Student: The target is an archease domain-containing protein from Deferribacter. Its sequence: MEKKFEIVDTTADVGLKVYGKDREEFIKNLLESFYYLCFDKKIENIEDIADKKGYLIEDFDVFVYELLKDLIFYLYAKRVIFRLVELVNSKAVFSLFKSNEDIEIEIKAITKHNFYVLEKDNLIEGNFIFDV

The starting design is a 94-residue minibinder: SLNFHARSGDKTLDLTLEQDENDPDFYYVDAPLDDKGSEVIFWIRPEEDGRAEFGVFIDTSSGAGWVSVRAPESRADAAFSALFAIALKILAAN

Structure prediction before any mutation:
């Protein structure tokens, strides 16, 4: 019997695991990996828009979720990317840049399912699942 | 500011979108739709050809994500009505 067609589920999840020896390194690696996933390259064609966004860090895992949520909204709605300026006294400050690079992979969502950030013994590990 | 009217069944929403302070071509509003602290942001990005990108970003207890559609600016109320319906469905399934 010859098959005429098949409906295929094209929804895909993409997992990302990020490491750092401390919070500053972890945040830098998080930004690098997130944008590498989105652009499939290191981004270079950017324009400083002379604006900043700050976060007060209470629970680090809560901060990381809020950061990733904002990374998605700012990139896909506003074409804006983040670079870490400083992490001092539980405050993280990011500078904002306009991206002129083509987005290769559209990250549609981040799920709280299987979301974690674990800090211990000079290792921070984050686990994130995105819908694309 | 830009003003639009969205409808989904018996529910309506008046949207007043404000111009972004850094991007004159981007307008948005935070329009919470429930009392659970969910974040809902509607936006429009006008394009030079009389079309625009319309979107909604939603943050719930299950996660956060976005949906968008491109349409003529003249169809803005219809576009936001579709996005409003999607947002309501996502919030209800929260």
């Amino acid at each position: 019997m010859e098959k005429k067609f098949e409906i295929v589920d094209t929804t895909a999840d993409v997992g990302l695991k990020v490491y750092g020896k401390d919070r500053e390194e972890f945040i830098k690696n998080l930004l690098e990996s997130f944008y590498y996933l989105c652009f499939d390259k290191k981004i270079e064609n950017i324009e400083d828009i002379a604006d900043k966004k700050g976060y007060l860090i209470e629970d680090f895992d809560v901060f990381v979720y809020e950061l990733l949520k904002d990374l998605i909204f700012y990139l896909y709605a506003k074409r804006v990317i983040f670079r870490l300026v400083e992490l001092v006294n539980s405050k993280a400050v990011f500078s904002l840049f306009k991206s002129n690079e083509d987005i290769e992979i559209e990250i549609k969502a981040i799920t709280k399912h299987n979301f974690y950030v674990l800090e211990k013994d000079n290792l921070i590990e984050g686990n994130f699942i995105f819908d694309v | 500011s830009l003003n639009f009217h969205a409808r989904s069944g018996d529910k309506t929403l008046d949207l007043t979108l404000e111009q972004d302070e850094n991007d004159p071509d981007f307008y948005y509003v935070d329009a919470p739709l429930d009392d659970k602290g969910s974040e809902v942001i509607f936006w429009i990005r006008p394009e030079e050809d009389g079309r625009a990108e319309f979107g909604v970003f939603i943050d719930t207890s299950s996660g956060a994500g976005w949906v968008s559609v491109r349409a003529p600016e003249s169809r803005a109320d219809a576009a936001f009505s579709a996005l409003f319906a999607i947002a309501l469905k996502i919030l209800a399934a929260n």

Where does it sit?

Tutor: Its sheet and loops cover a target helix, Tyr65 to Lys78, and one strand pairs with the target's backbone from Lys108 to Lys112. All structures and binding effects here are computed, not measured. Each variant is compared with the reference, the best design so far.

Student: Does putting aspartate in place of the binder's Glu21, valine in place of Phe26, methionine in place of Glu39 and isoleucine in place of Ala64 raise, lower or preserve binding?

Tutor: Glu21 lies near target Asp51, Phe26 against target Ala77 and Lys78, and Glu39 and Ala64 meet target Lys69. The changes lower predicted binding sharply, with no reliable placement. Isoleucine may crowd the strand pairing, but no change is isolated.

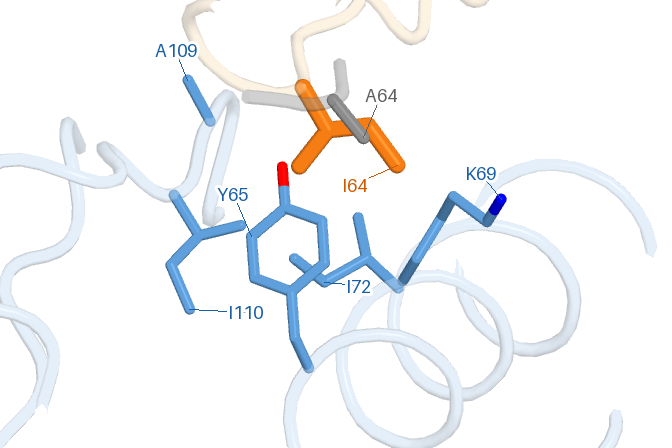
Isoleucine (orange) in place of Ala64 (gray), with target residues (blue) including Lys69 and Ile110. Each close-up shows one of several predicted models, with close polar atoms joined by dashes; the discussion ignores those that don't recur across predictions.

Student: What happens with glutamate in place of both Asp20 and Asp59, and tyrosine in place of Phe26?

Tutor: The aspartates form salt bridges with target Lys78 and Lys69 respectively, and Phe26 also meets Lys78. Predicted binding goes far down. The pose is uncertain, so contacts cannot say why.

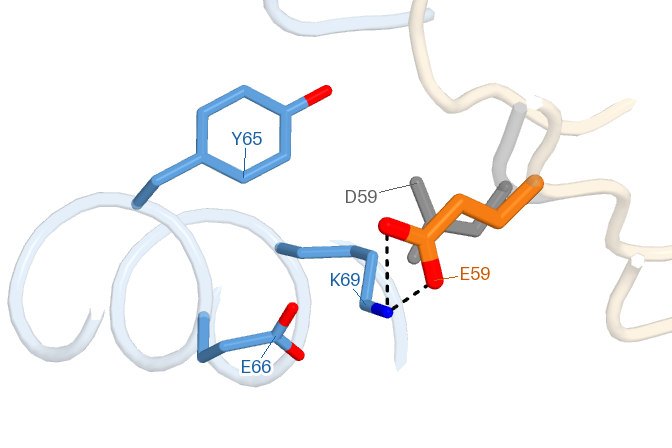
Glutamate in place of Asp59, with target Tyr65, Glu66 and Lys69.

Student: Any benefit from histidine in place of Asn22, glutamine in place of Arg45, aspartate in place of Phe57 and tyrosine in place of Trp66?

Tutor: In that order, the originals touch target Asp51, Ala77, Phe73 and Tyr76. No benefit: this is a large predicted liability. No clear pose emerges, perhaps because aromatic packing gives way to a charge and a smaller ring.

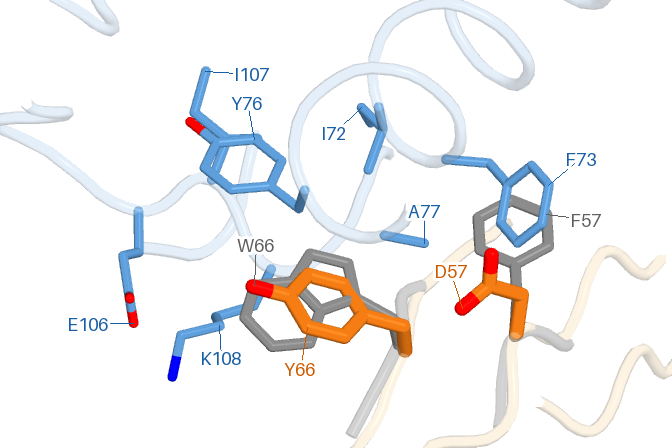
Tyrosine in place of Trp66 and aspartate in place of Phe57, overlaid on the reference pose near target Phe73 and Tyr76.

Student: Categorise tyrosine in place of Phe57, glycine in place of Asp59 and threonine in place of Ala64.

Tutor: All three originals rest against target Lys69. Strongly affinity-reducing, by prediction. Placement is unresolved; glycine cannot form the salt bridge and may loosen the strand.

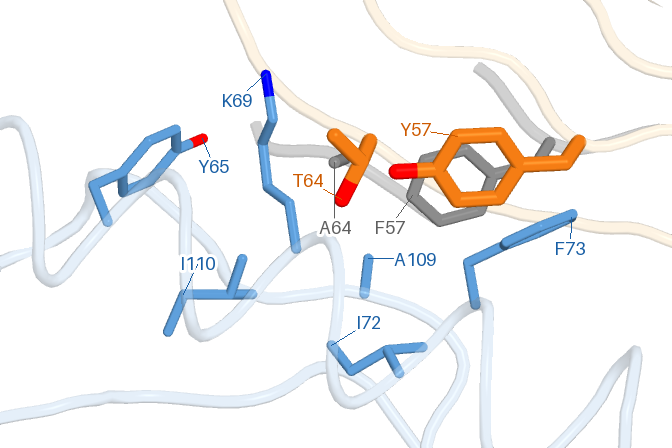
Threonine in place of Ala64 and tyrosine in place of Phe57, with target Lys69, Phe73 and Ile110.

Student: Is leucine in place of Tyr28 bad news?

Tutor: Tyr28 has no consistent target contact. For predicted binding, it is neither good nor bad. Leucine only grazes target Phe73, probably too little to matter, and is not kept.

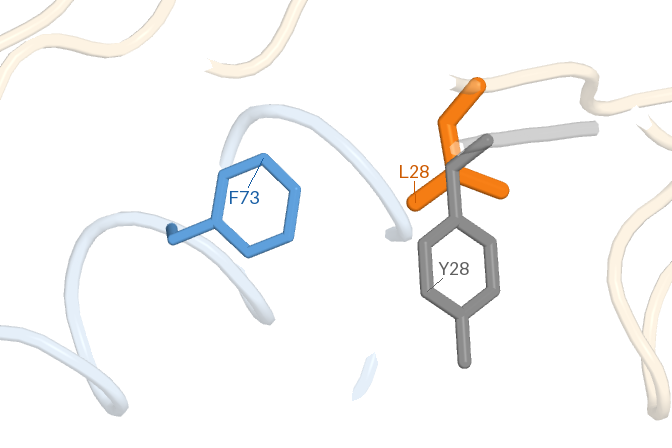
Leucine in place of Tyr28, with target Phe73.

Student: Give a verdict on asparagine in place of Asp20, histidine in place of Glu21 and tyrosine in place of Trp66: tighter, looser or the same?

Tutor: Asp20 pairs with target Lys78, Glu21 neighbours target Asp51, and Trp66 hydrogen-bonds to target Ile107's backbone. Much looser, as modelled, without a dependable pose. Losing the salt bridge and indole may outweigh any relief of repulsion.

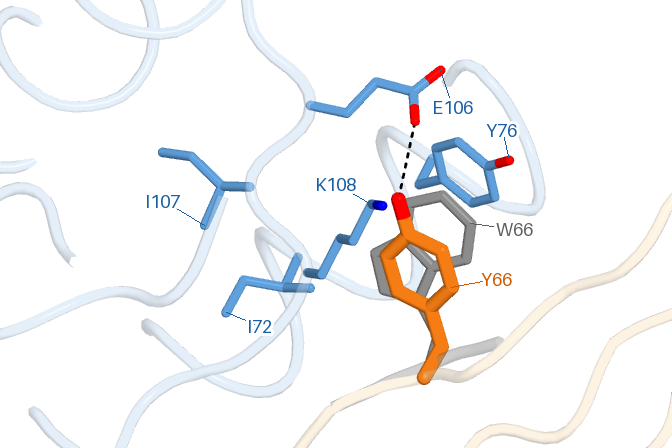
Tyrosine in place of Trp66, with target Tyr76, Ile107 and Lys108.

Student: Do glutamate in place of Asp20, leucine in place of Arg45 and alanine in place of Ser61 raise, lower or preserve binding?

Tutor: Asp20 bridges to target Lys78, Arg45 hydrogen-bonds to target Ala77's backbone, and Ser61 brushes target Lys112. They greatly lower expected binding. The pose is doubtful; leucine's inability to donate that hydrogen bond may contribute.

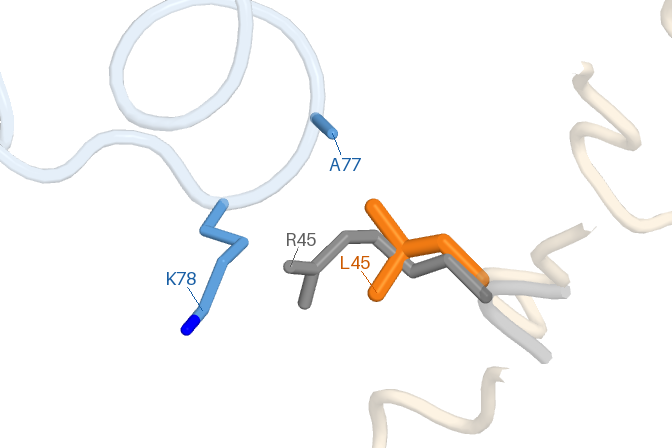
Leucine in place of Arg45, with target Ala77 and Lys78.

Student: What happens with proline in place of Glu39?

Tutor: Glu39 forms a salt bridge with target Lys69. Predicted binding goes down. Proline makes no lasting contact, and binder Asp59 and Thr60 lose hydrogen bonds to target Tyr65 and Lys112. Both the missing charge and a stiffer loop could matter.

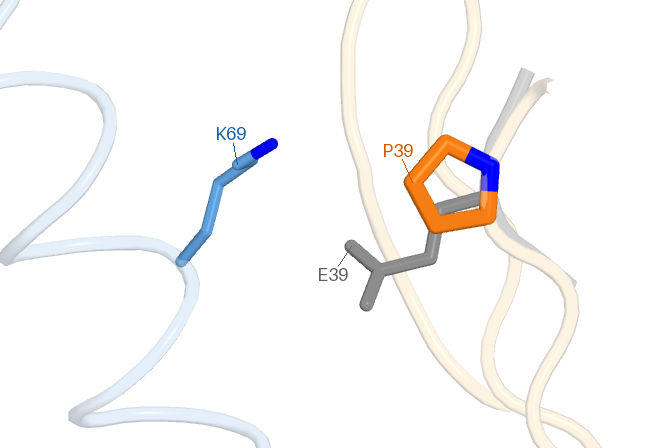
Proline in place of Glu39, with target Lys69.

Student: Any benefit from valine in place of Asn22, lysine in place of Glu39 and isoleucine in place of Phe57?

Tutor: Asn22 touches target Ile49 and Asp51, while the other two meet target Lys69. None; it is a severe predicted liability, with no settled pose. The new lysine plausibly repels Lys69, and valine cannot keep asparagine's hydrogen bond.

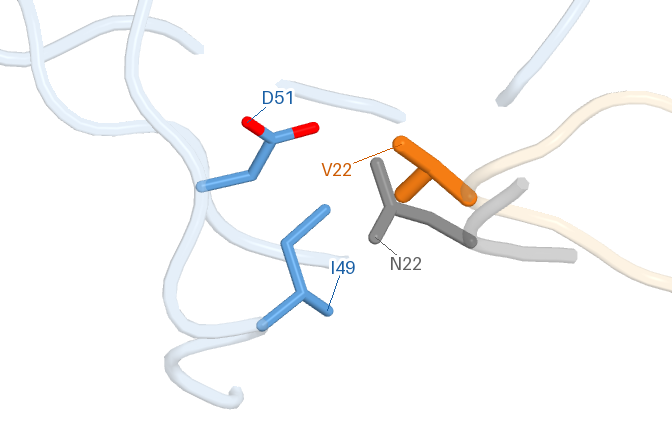
Valine in place of Asn22, with target Ile49 and Asp51.

Student: Categorise tyrosine in place of Phe54, glutamate in place of Asp59 and glutamate in place of Lys89.

Tutor: Only Asp59 touches the target, at Tyr65 and Lys69. Affinity-enhancing, by prediction, so this replaces the starting design as the reference. Glu59 keeps the salt bridge, although the binder loses hydrogen bonds to target Tyr65 and Lys112. The contacts don't explain the gain.

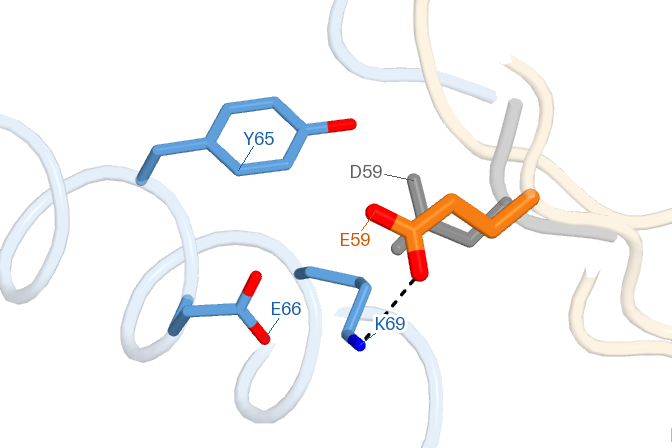
Glutamate in place of Asp59, beside target Tyr65, Glu66 and Lys69.

Student: Are leucine in place of Phe26, tyrosine in place of Phe57 and arginine in place of Trp66 bad news?

Tutor: Those rings cover target Ala77, Phe73 and Tyr76 respectively. Yes, very bad for predicted binding. Placement becomes unreliable, possibly because packing along the helix is disturbed in several places.

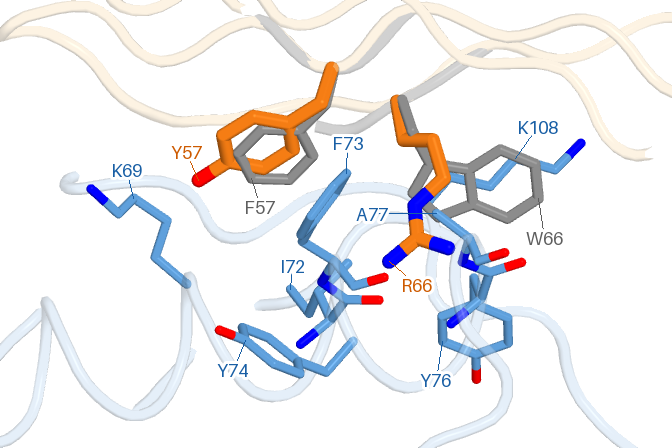
Arginine in place of Trp66 and tyrosine in place of Phe57, overlaid on the reference pose near target Phe73 and Tyr76.

Student: Your verdict on tryptophan in place of Arg45, glutamine in place of Glu59 and aspartate in place of Ser61?

Tutor: The originals reach target Ala77, Lys69 and, faintly, Lys112. Far looser, as computed, with no trustworthy pose. Neutralising a partner of Lys69 is one possible cause.

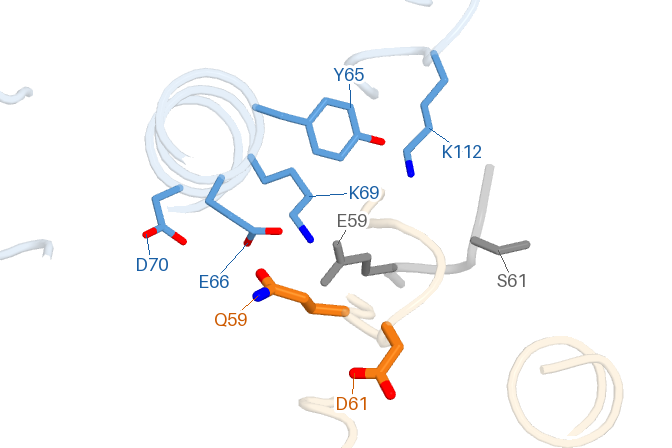
Glutamine in place of Glu59 and aspartate in place of Ser61, with target Glu66, Lys69 and Lys112.

Student: Do leucine in place of Phe26, phenylalanine in place of Glu39 and glycine in place of Arg45 raise, lower or preserve binding?

Tutor: Phe26 and Arg45 meet target Ala77, and Glu39 pairs with target Lys69. They lower predicted binding. Of the replacements, only Leu26 holds a contact, with target Lys78. Binder Phe42 takes over from Ile41 and Trp43 on target Phe73, suggesting a shifted sheet.

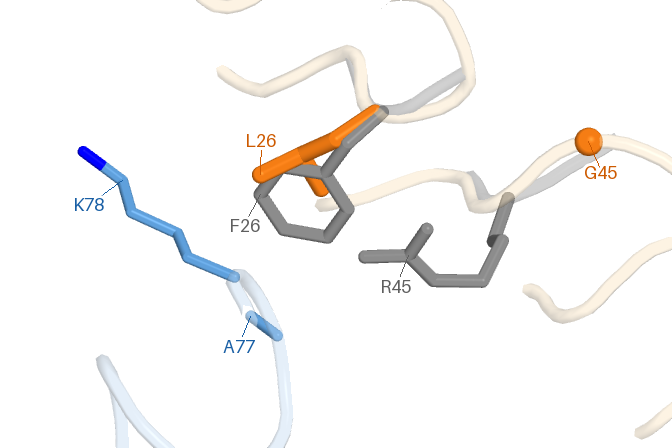
Leucine in place of Phe26 and glycine in place of Arg45 near target Ala77 and Lys78, with the reference overlaid on the new pose.

Student: What happens with glutamate in place of Ala82?

Tutor: Ala82 sits in the binder's helix, off the interface. Predicted binding goes up, making this the reference. Glu82 has no steady target contact either, so the effect is presumably indirect.

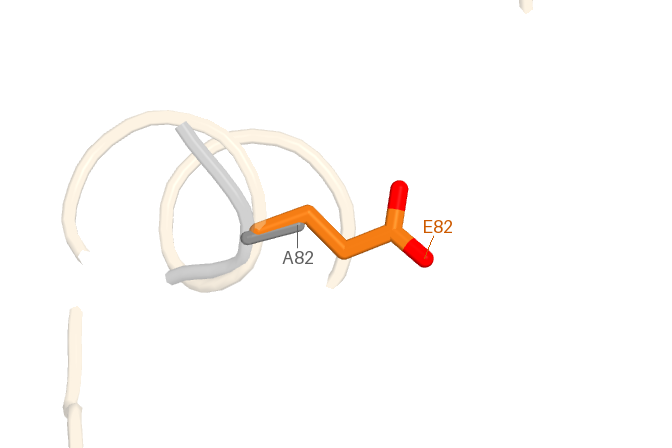
Glutamate in place of Ala82, with no target residue close enough to draw.

Student: Any benefit from phenylalanine in place of Glu39, leucine in place of Phe57 and glutamine in place of Glu59?

Tutor: The originals all contact target Lys69. None; a heavy predicted liability. No convincing pose remains, plausibly because that lysine loses both acidic partners.

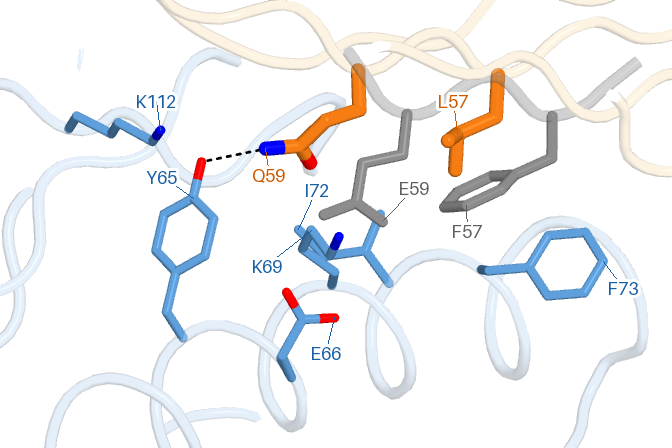
Glutamine in place of Glu59 and leucine in place of Phe57, with target Lys69 and Phe73.

Student: Categorise lysine in place of Pro32, proline in place of Glu48, alanine in place of Ser61 and glutamate in place of Ile90.

Tutor: Ile90 is helical and the rest lie in loops; only Ser61 skims the target, at Lys112. Predicted to be affinity-enhancing, and all four join the reference. Ala61 still skims Lys112, and binder Glu39 now sits near target Asp70, a like charge. Neither explains the improvement.

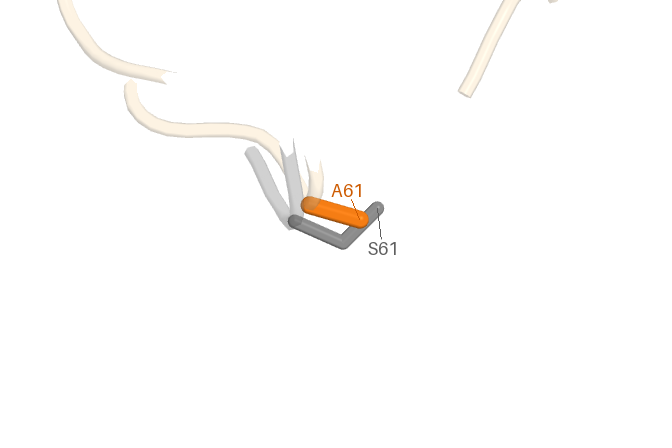
Alanine in place of Ser61, with no target residue close enough to draw.

Student: Is tyrosine in place of Phe57, alone, bad news?

Tutor: Phe57 lies against target Lys69 and Phe73. Yes, predicted binding falls steeply. Tyrosine keeps only the Phe73 contact, and binder Glu39 loses its bridge to Lys69. The added hydroxyl probably disrupts the arrangement around that lysine.

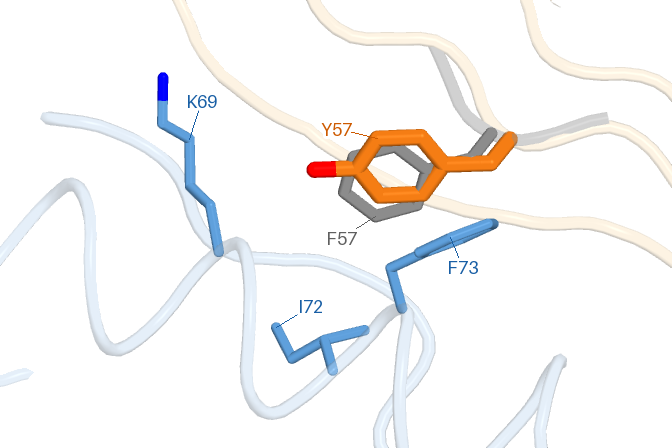
Tyrosine in place of Phe57, with target Lys69, Ile72 and Phe73.

Student: Which design is best overall?

Tutor: The one carrying Lys32, Pro48, Tyr54, Glu59, Ala61, Glu82, Glu89 and Glu90. It is predicted to bind far better than the start, with a confidently modelled interface: SLNFHARSGDKTLDLTLEQDENDPDFYYVDAKLDDKGSEVIFWIRPEPDGRAEYGVFIETASGAGWVSVRAPESRADAAFSELFAIALEELAAN

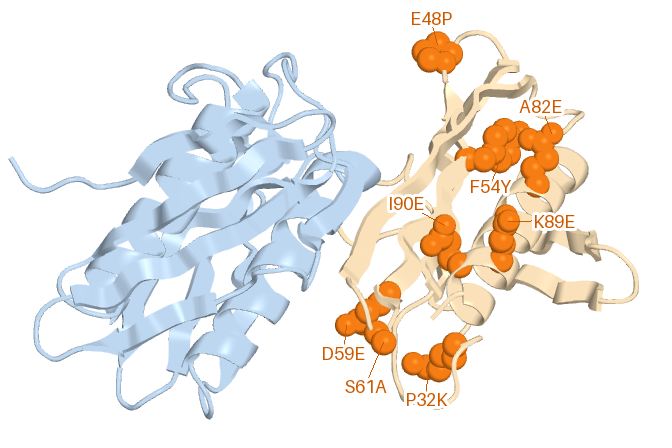
The final complex, with the target pale blue, the binder pale orange and changed side chains as orange spheres.

Student: What does this target want from a binder?

Tutor: The predictions favor acids at binder positions 39 and 59 for target Lys69, with phenylalanine at 57 against target Lys69 and Phe73. Single changes support Glu39 and Phe57 most directly.

They also favor keeping hydrophobic Ile41 and Trp43 on target Phe73, Phe26 on target Ala77, and Trp66 on target Tyr76, while small Ser62 and Ala64 pair with the target's backbone. Binder Asp20, Asn22, Arg45 and Glu53 add polar links to target Lys78, Asp51, Ala77 and Arg79 respectively. These roles rest on modelled contacts or grouped changes, so they are less certain.

Avoid tyrosine at 57, proline at 39, and replacing several interface residues together. Every predicted gain preserves the central contacts and includes a new glutamate on the binder's helix, though only Glu82 shows that benefit alone.